User: The target is a STAS domain-containing protein from Pandoraea: MLALQTDLTHDTAGDVLAQAIDRIDAGETQVDCAGLAHFDSSALAVLLALRRHASRRGSTLAFTNLPTGLASLALVYGVDHLLSS

The starting nanobody, numbered sequentially along its chain, is: QWQLVESGGGLVQAGGSLRLSCTASGRTDSIDMYGWYRQTAGNEREWVAYIFPPDITLYADSVKGRFTISRDNAKNTVYLQMNSLKPEDTAVYYCAAEDWYDTDYYSPDDFESWGQGTPVTVSS

Folding the sequences together gives this model.
């Protein structure tokens, strides 16, 4: 299980994506969002990029414990269905 | 499917700027994401930037603050504004596009809509 840390914003998104890709390449199939406290639209981009990366490797990701605010952003941008587990 | 044509590359001195363009043609209505990648000789392609609808952007740490991805949907064109260029930015730059709903179960090399690339050389 890949547990996201407190910050996933414009400033941290590149590092988070790179580290998470390494974890998915190592066999992780679950992304736990419970730890996210500070996020913006960059968080959606990271989660979507991870979903795409896993799919291209022949696996799927489960996203769990999406914060209400992030789920609301996903609805506004029309991508909520891509993050459903 | 769609076709991508990159342009705007060239030779520039360190500290300089270039703007790359990528124009999509064909079945572009299904494109959900554009990206820029770059490749140096003997290495794998390196991710540079993504842009998602409605205009969510994501950058590699090595270019954040210096590069800006943008798009003009009326022209089916995506741009990469590259400022404060460094010699390590020297690479062939590729535009890519993706339809998120058309992702296969297994397909690690499925960026079939890569352009030919546009070379960028940053001299010291």
């Amino acid at each position: 299980m890949l547990a996201l840390q407190t910050d996933l914003t414009h400033d941290t998104a590149g590092d988070v994506l790179a580290q998470a890709i390494d974890r998915i390449d190592a066999g992780e199939t679950q992304v736990d969002c419970a730890g996210l406290a500070h996020f913006d639209s960059s968080a959606l981009a990271v989660l979507l990029a991870l979903r795409r990366h896993a799919s291209r490797r022949g696996s799927t990701l489960a996203f769990t414990n999406l914060p209400t605010g992030l789920a609301s952003l996903a609805l506004v941008y029309g991508v909520d269905h891509l993050l459903s587990s | 499917q769609w076709q991508l044509v990159e342009s705007g590359g060239g030779l520039v001195q360190a500290g300089g700027s270039l703007r790359l363009s990528c124009t999509a043609s064909g079945r572009t209505d299904s494109i959900d994401m554009y990206g820029w990648y770059r490749q140096t000789a003997g290495n794998e392609r390196e991710w540079v930037a993504y842009i998602f609808p409605p205009d969510i952007t994501l950058y590699a740490d090595s270019v954040k603050g210096r590069f800006t991805i943008s798009r003009d949907n009326a022209k089916n064109t995506v741009y990469l504004q590259m400022n404060s260029l460094k010699p390590e930015d020297t690479a062939v730059y590729y535009c890519a596009a993706e339809d998120w709903y058309d992702t296969d179960y297994y397909s690690p090399d499925d960026f079939e809509s890569w352009g030919q690339g546009t070379p960028v050389t940053v001299s010291s």

Model: Every structure and binding outcome here is computed, and none is measured.

User: The first step is S107->Q in CDR3. Is the binder weaker or stronger with it?

Model: S107 has no assignable contacts, because the starting binder cannot be placed reliably on the target. Predicted binding is neither weaker nor stronger. The placement remains uncertain with glutamine, so the starting design stays as the parent sequence.

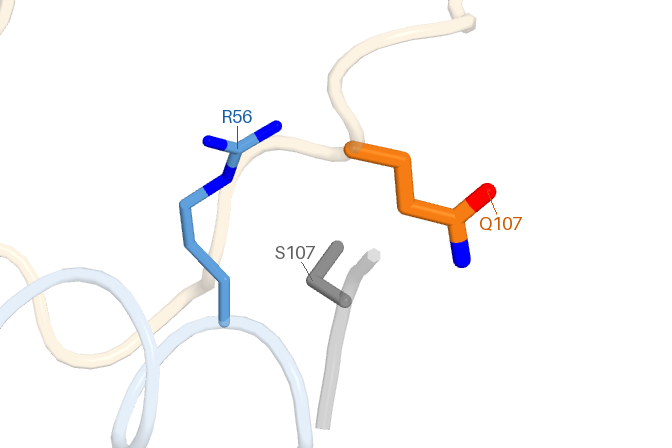
S107->Q near target R56, with the old binder laid onto the new pose, the old side chain gray, the new one orange and the target blue. Throughout, dashed lines are the polar contacts of just the one model drawn; the discussion ignores those that don't recur across predictions.

User: What's the binding outcome of I56->L in CDR2?

Model: The partners of I56 are likewise unknown. The prediction is an improvement. The binder now adopts a defined pose, with L56 against target S41, L44, Y77 and V79. Leucine branches farther from the backbone than isoleucine, which may fit this largely hydrophobic patch better. L56 enters the parent sequence.

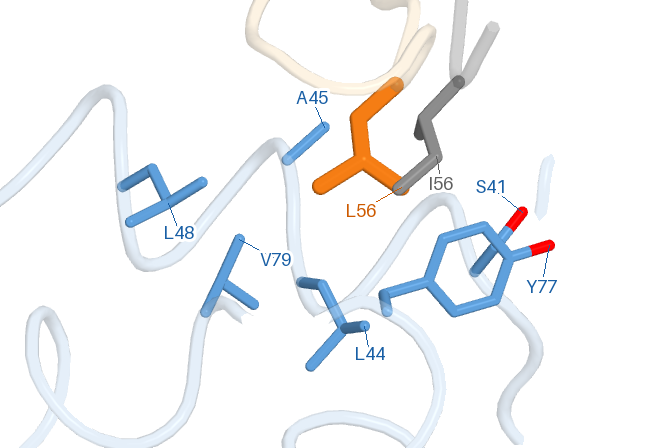
I56->L among target S41, L44, Y77 and V79.

User: State whether Y101->E in CDR3 is favourable or unfavourable for binding.

Model: Y101 rests against target L82. The substitution looks neutral in the prediction. Glutamate hydrogen-bonds to target H81, while binder D109 loses its salt bridge to target R56. The gains and losses may cancel, and the parent sequence is unchanged.

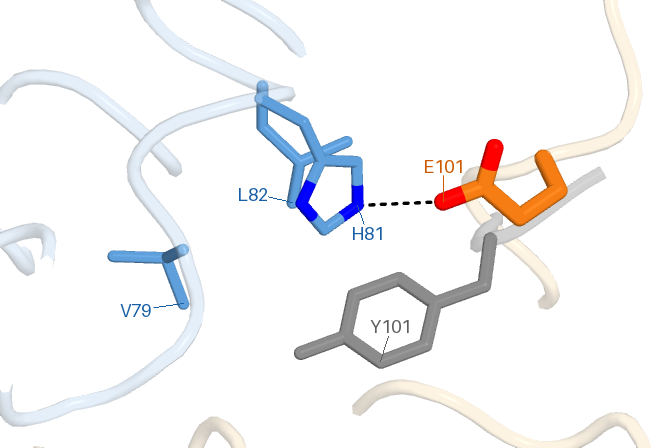
Y101->E beside target V79, H81 and L82.

User: Is F111->Y in CDR3 harmful or helpful?

Model: F111 has no consistent contact with the target. Neither, apparently, as modelled. Tyrosine finds no regular partner either, so its extra hydroxyl probably has little to contribute. F111 stays.

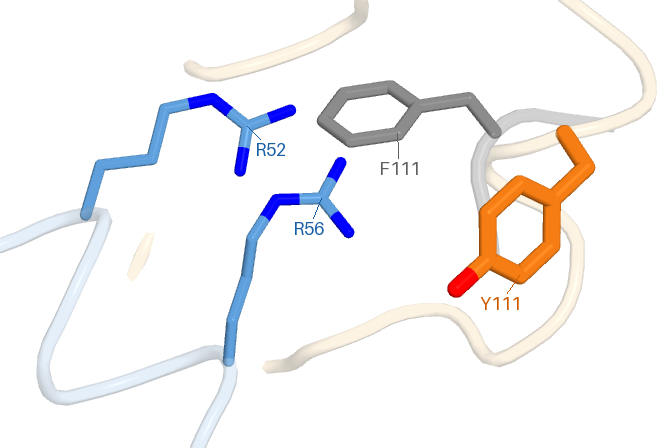
F111->Y with target R52 and R56.

User: What is the net effect on binding when the parent sequence takes P53->E, L58->T and S107->R together?

Model: In CDR2, P53 grazes target V79, and L58 lies against target A13, L17, A45 and V46. In CDR3, S107 just reaches target R56. A large net loss is predicted, and the binder no longer has a reliable pose. L58 has the most hydrophobic contact to lose, but this step alone cannot single it out. None of the three is kept.

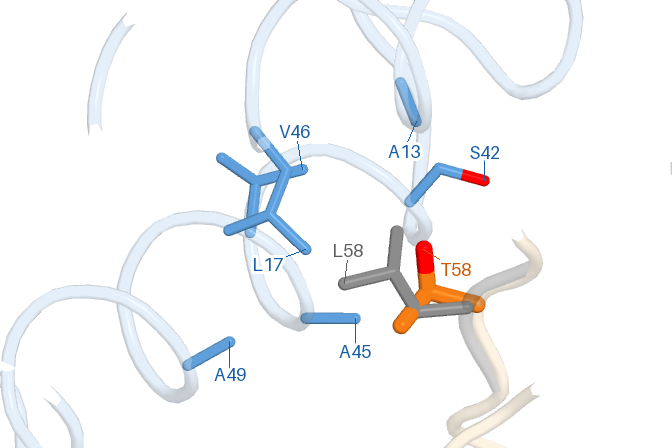
L58->T laid onto the parent's pose, near target A13, L17, A45 and V46.

User: Weaker or stronger: the binder with E98->Q in CDR3?

Model: E98 lies along target R52 and forms salt bridges with both R52 and R56. Much weaker, by prediction, with no dependable placement. Glutamine is about the same size but uncharged, which suggests that these target arginines need a negative partner here. The parent sequence keeps E98.

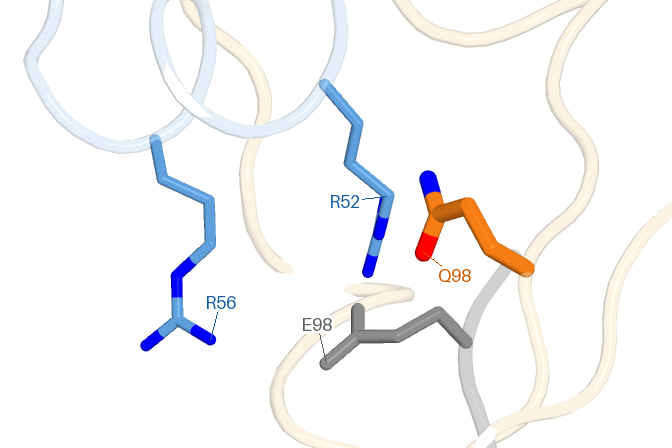
E98->Q beside target R52 and R56.

User: What's the binding outcome of L58->T alone?

Model: L58 covers the helical surface formed by target A13, L17, A45 and V46. A large reduction is predicted, and the pose becomes uncertain. Threonine is shorter and carries a hydroxyl, so it probably covers these nonpolar side chains poorly. This substitution is enough to account for the triple variant's loss, though that does not show the other two to be harmless. L58 stays.

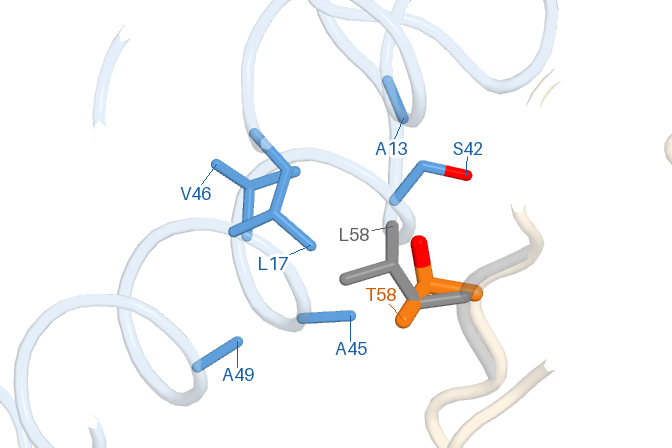
L58->T alone, laid onto the parent's pose near target A13, L17, A45 and V46.

User: State whether S107->D is favourable or unfavourable.

Model: S107 only brushes target R56. Neither; the computed effect looks neutral. Aspartate makes no lasting target contact, so an acid apparently gains little just by being in the same loop as E98. Binder L56 also loses target V79, and binder D109 its salt bridge to target R56, without evident cost. S107 stays.

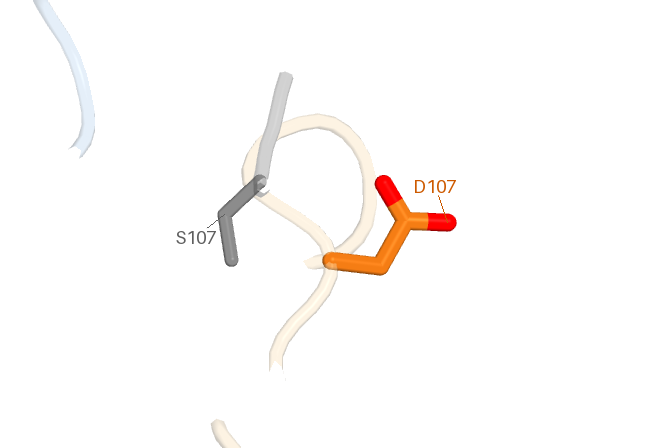
S107->D, with no target residue close enough to be drawn.

User: Is L58->I harmful or helpful?

Model: The leucine sits on target A13, L17, A45 and V46. Neither, according to the prediction. Isoleucine reaches the same residues, although binder D61 loses its contacts with target G14 and D15, and binder D109 its salt bridge. Isoleucine branches near the backbone as threonine does, so threonine's problem is more likely polarity or size than branching. The parent sequence keeps leucine.

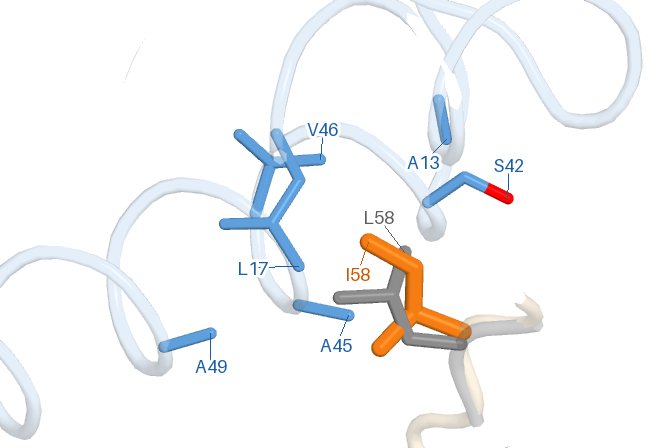
L58->I against target A13, L17, A45 and V46.

User: What is the net effect of giving the parent sequence E98->D?

Model: E98 pairs with target R52 and R56. A net gain in binding is predicted. Aspartate preserves both salt bridges and the packing against R52, while binder D109 loses its bridge to R56. The shorter side chain may hold the charge in place with less flexibility, but the contacts themselves do not explain the gain. D98 is carried forward.

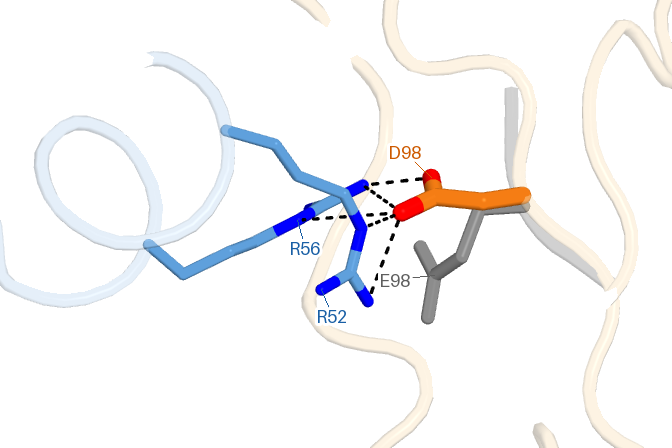
E98->D beside target R52 and R56.

User: Weaker or stronger: the binder with F52->I in CDR2?

Model: F52 spans target A45, L48 and A49. Neither, as predicted. Isoleucine keeps only A45, and other contacts shift. Binder Y50 moves from target A49 to L17, binder L56 gains target A45, and binder L58 loses target A13 and L17. The backbone of binder D110 also hydrogen-bonds to target R52. This rearrangement may make up for the missing ring. F52 stays.

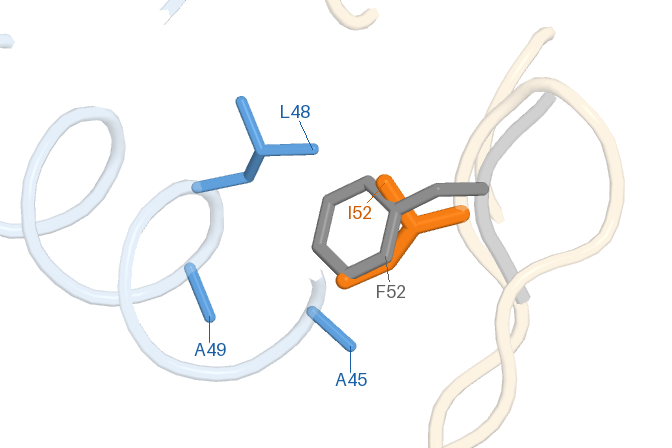
F52->I facing target A45, L48 and A49.

User: What's the binding outcome of P54->G in CDR2 together with Y101->E?

Model: P54 leans on target Y77, and Y101 on target L82. An improvement is predicted. G54 only skims target Y77 and V79, and E101 hardly reaches L82. Binder P53 and L56 gain target L82 and A45 respectively, and framework K64 hydrogen-bonds to the backbone of target H10. Meanwhile, binder Y50 loses target A49, and binder L58 loses target A13 and L17.

Glycine may let CDR2 settle differently. However, Y101->E looks neutral only on an earlier parent sequence, so the credit belongs to the pair. Both are kept.

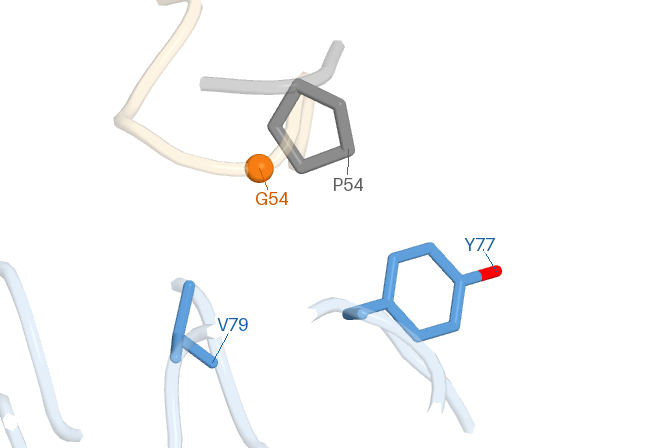
P54->G near target Y77 and V79.

User: State whether L56->Y is favourable or unfavourable.

Model: L56 nestles among target S41, L44, A45, Y77 and V79. The prediction is strongly unfavourable, with no trustworthy pose. Tyrosine's long, rigid side chain is probably too bulky here. Together with leucine's advantage over isoleucine, this suggests a patch that selects for shape as well as hydrophobicity. L56 stays.

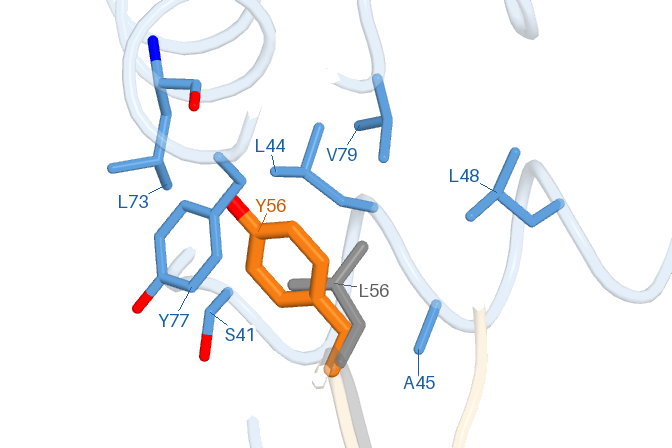
L56->Y laid onto the parent's pose, among target S41, L44, A45, Y77 and V79.

User: Is L58->D harmful or helpful?

Model: L58 now contacts target A45 and V46. Very harmful, apparently: the modelled binder has no settled position. Burying a charge against nonpolar residues is likely to be costly, which fits a site that tolerates isoleucine but not threonine. The leucine is retained.

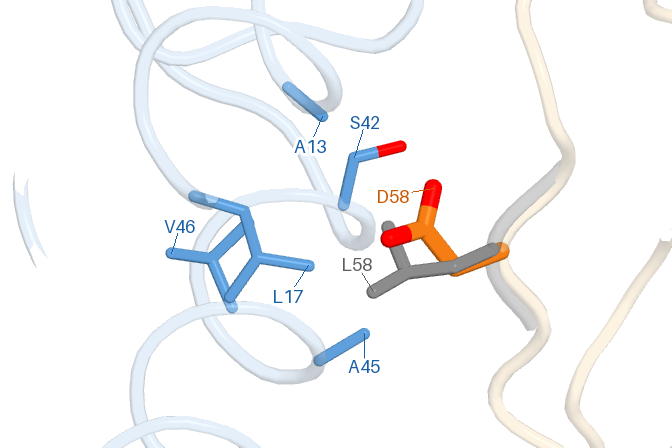
L58->D laid onto the parent's pose, near target A13, L17, A45 and V46.

User: What is the net effect when the parent sequence takes G54->A and D98->F?

Model: G54 lightly touches target Y77 and V79, while D98 forms salt bridges with target R52 and R56. A large net loss is predicted, leaving no reliable pose. Removing the acid is a plausible cause, given E98->Q, but alanine may also restrict the CDR2 backbone. The effects cannot be separated, and neither substitution is kept.

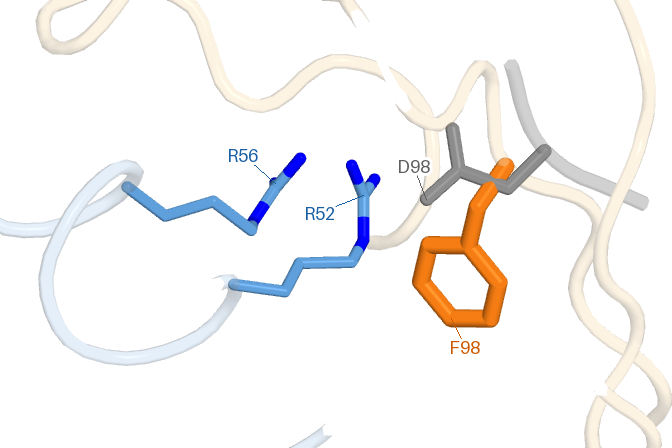
D98->F beside target R52 and R56.

User: Weaker or stronger: the binder with D110->W in CDR3?

Model: D110 makes only glancing contact with target R56. Much stronger, by prediction. Tryptophan lies across target L17, I21, A49, R52 and H53, with a hydrogen bond to H53 and another from its backbone to R52. The backbones of binder D99 and W100 gain hydrogen bonds to target R52, and that of binder D109 to target R56, although binder F52 loses target L48. The broad ring probably buries more nonpolar surface and steadies CDR3. W110 joins the parent sequence.

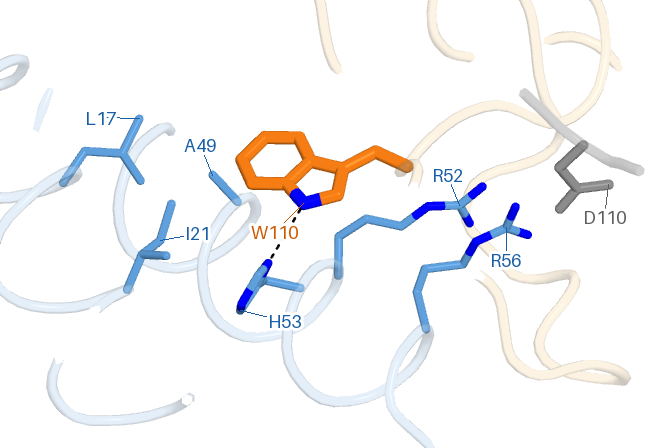
D110->W near target L17, I21, A49, R52 and H53, with the old binder laid onto the new pose.

User: What's the binding outcome of W100->L, D102->N and W110->D together, all in CDR3?

Model: W100 contacts target L48, R52 and L82, with a backbone hydrogen bond to R52. D102 grazes target R52 and R56, and W110 covers the patch just described. An improvement is predicted.

L100 still touches target R52 and L82, and the N102 backbone hydrogen-bonds to target R56. D110 now forms salt bridges with target R52 and R57, and its backbone bonds to R52. Binder Y50 and F52 regain target A49 and L48 respectively, while binder L56 loses target A45. The backbone bond of binder D99 moves from target R52 to R56, and that of binder D109 disappears.

Less bulk at 100 and less charge at 102 may let the loop present its restored aspartate to the arginines. No substitution is isolated, so this does not show that aspartate beats tryptophan at 110. All three are kept.

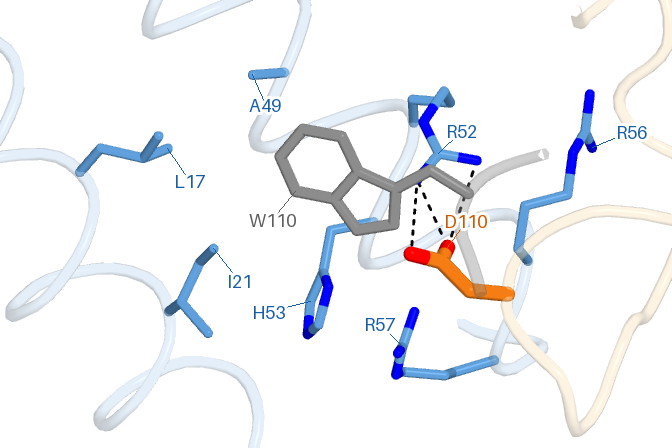
W110->D with target L17, I21, R52, H53 and R57.

User: State whether P53->I in CDR2 is favourable or unfavourable.

Model: P53 rests on target L82. The prediction is unfavourable. Isoleucine touches target V79 as well as L82, so lost contact does not explain the result. Proline's constraint on the backbone may help shape the loop, and P53 stays.

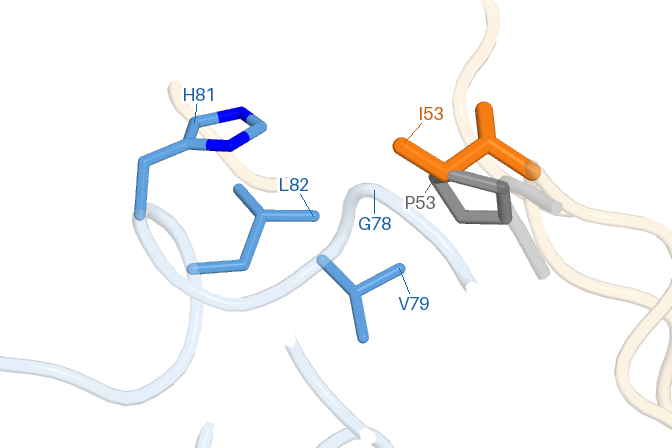
P53->I near target G78, V79, H81 and L82.

User: Which design ranks best overall, and what does this target want from a binder?

Model: The best carries P54->G, I56->L, E98->D, W100->L, Y101->E and D102->N, and is predicted to bind far better than the start. Its sequence is: QWQLVESGGGLVQAGGSLRLSCTASGRTDSIDMYGWYRQTAGNEREWVAYIFPGDLTLYADSVKGRFTISRDNAKNTVYLQMNSLKPEDTAVYYCAADDLENTDYYSPDDFESWGQGTPVTVSS

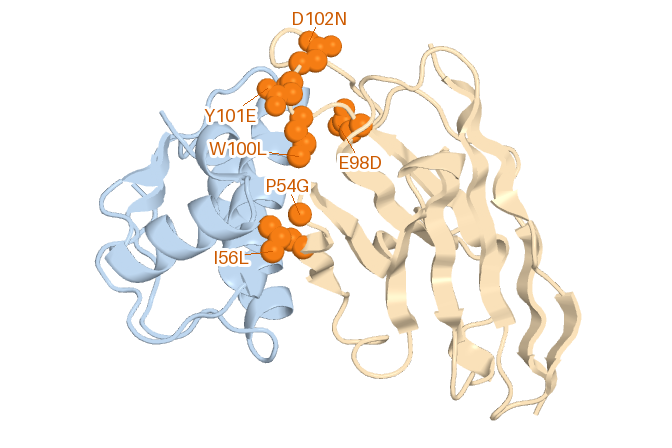
The whole final complex, with the target pale blue, the binder pale orange and the side chains that differ from the start as orange spheres.

The predictions favour a hydrophobic CDR2 against the target's helices. Binder position 56 does best with leucine, facing target S41, L44, Y77 and V79, and position 58 takes leucine or isoleucine over target A45 and V46. Proline is preferred at binder position 53, while 52 accepts phenylalanine or isoleucine.

In CDR3 they favour an acid at 98, preferably aspartate, facing target R52 and R56, with backbone hydrogen bonds to those arginines nearby. Binder position 110 can offer tryptophan to the patch around target L17 and I21 or, alongside L100 and N102, aspartate to target R52 and R57. Binder G54 and E101 are supported as a pair, and the single substitutions at 107 and 111 make little difference.

The predictions argue against a small polar or acidic residue at binder position 58, a bulky ring at 56 and loss of the negative charge at 98.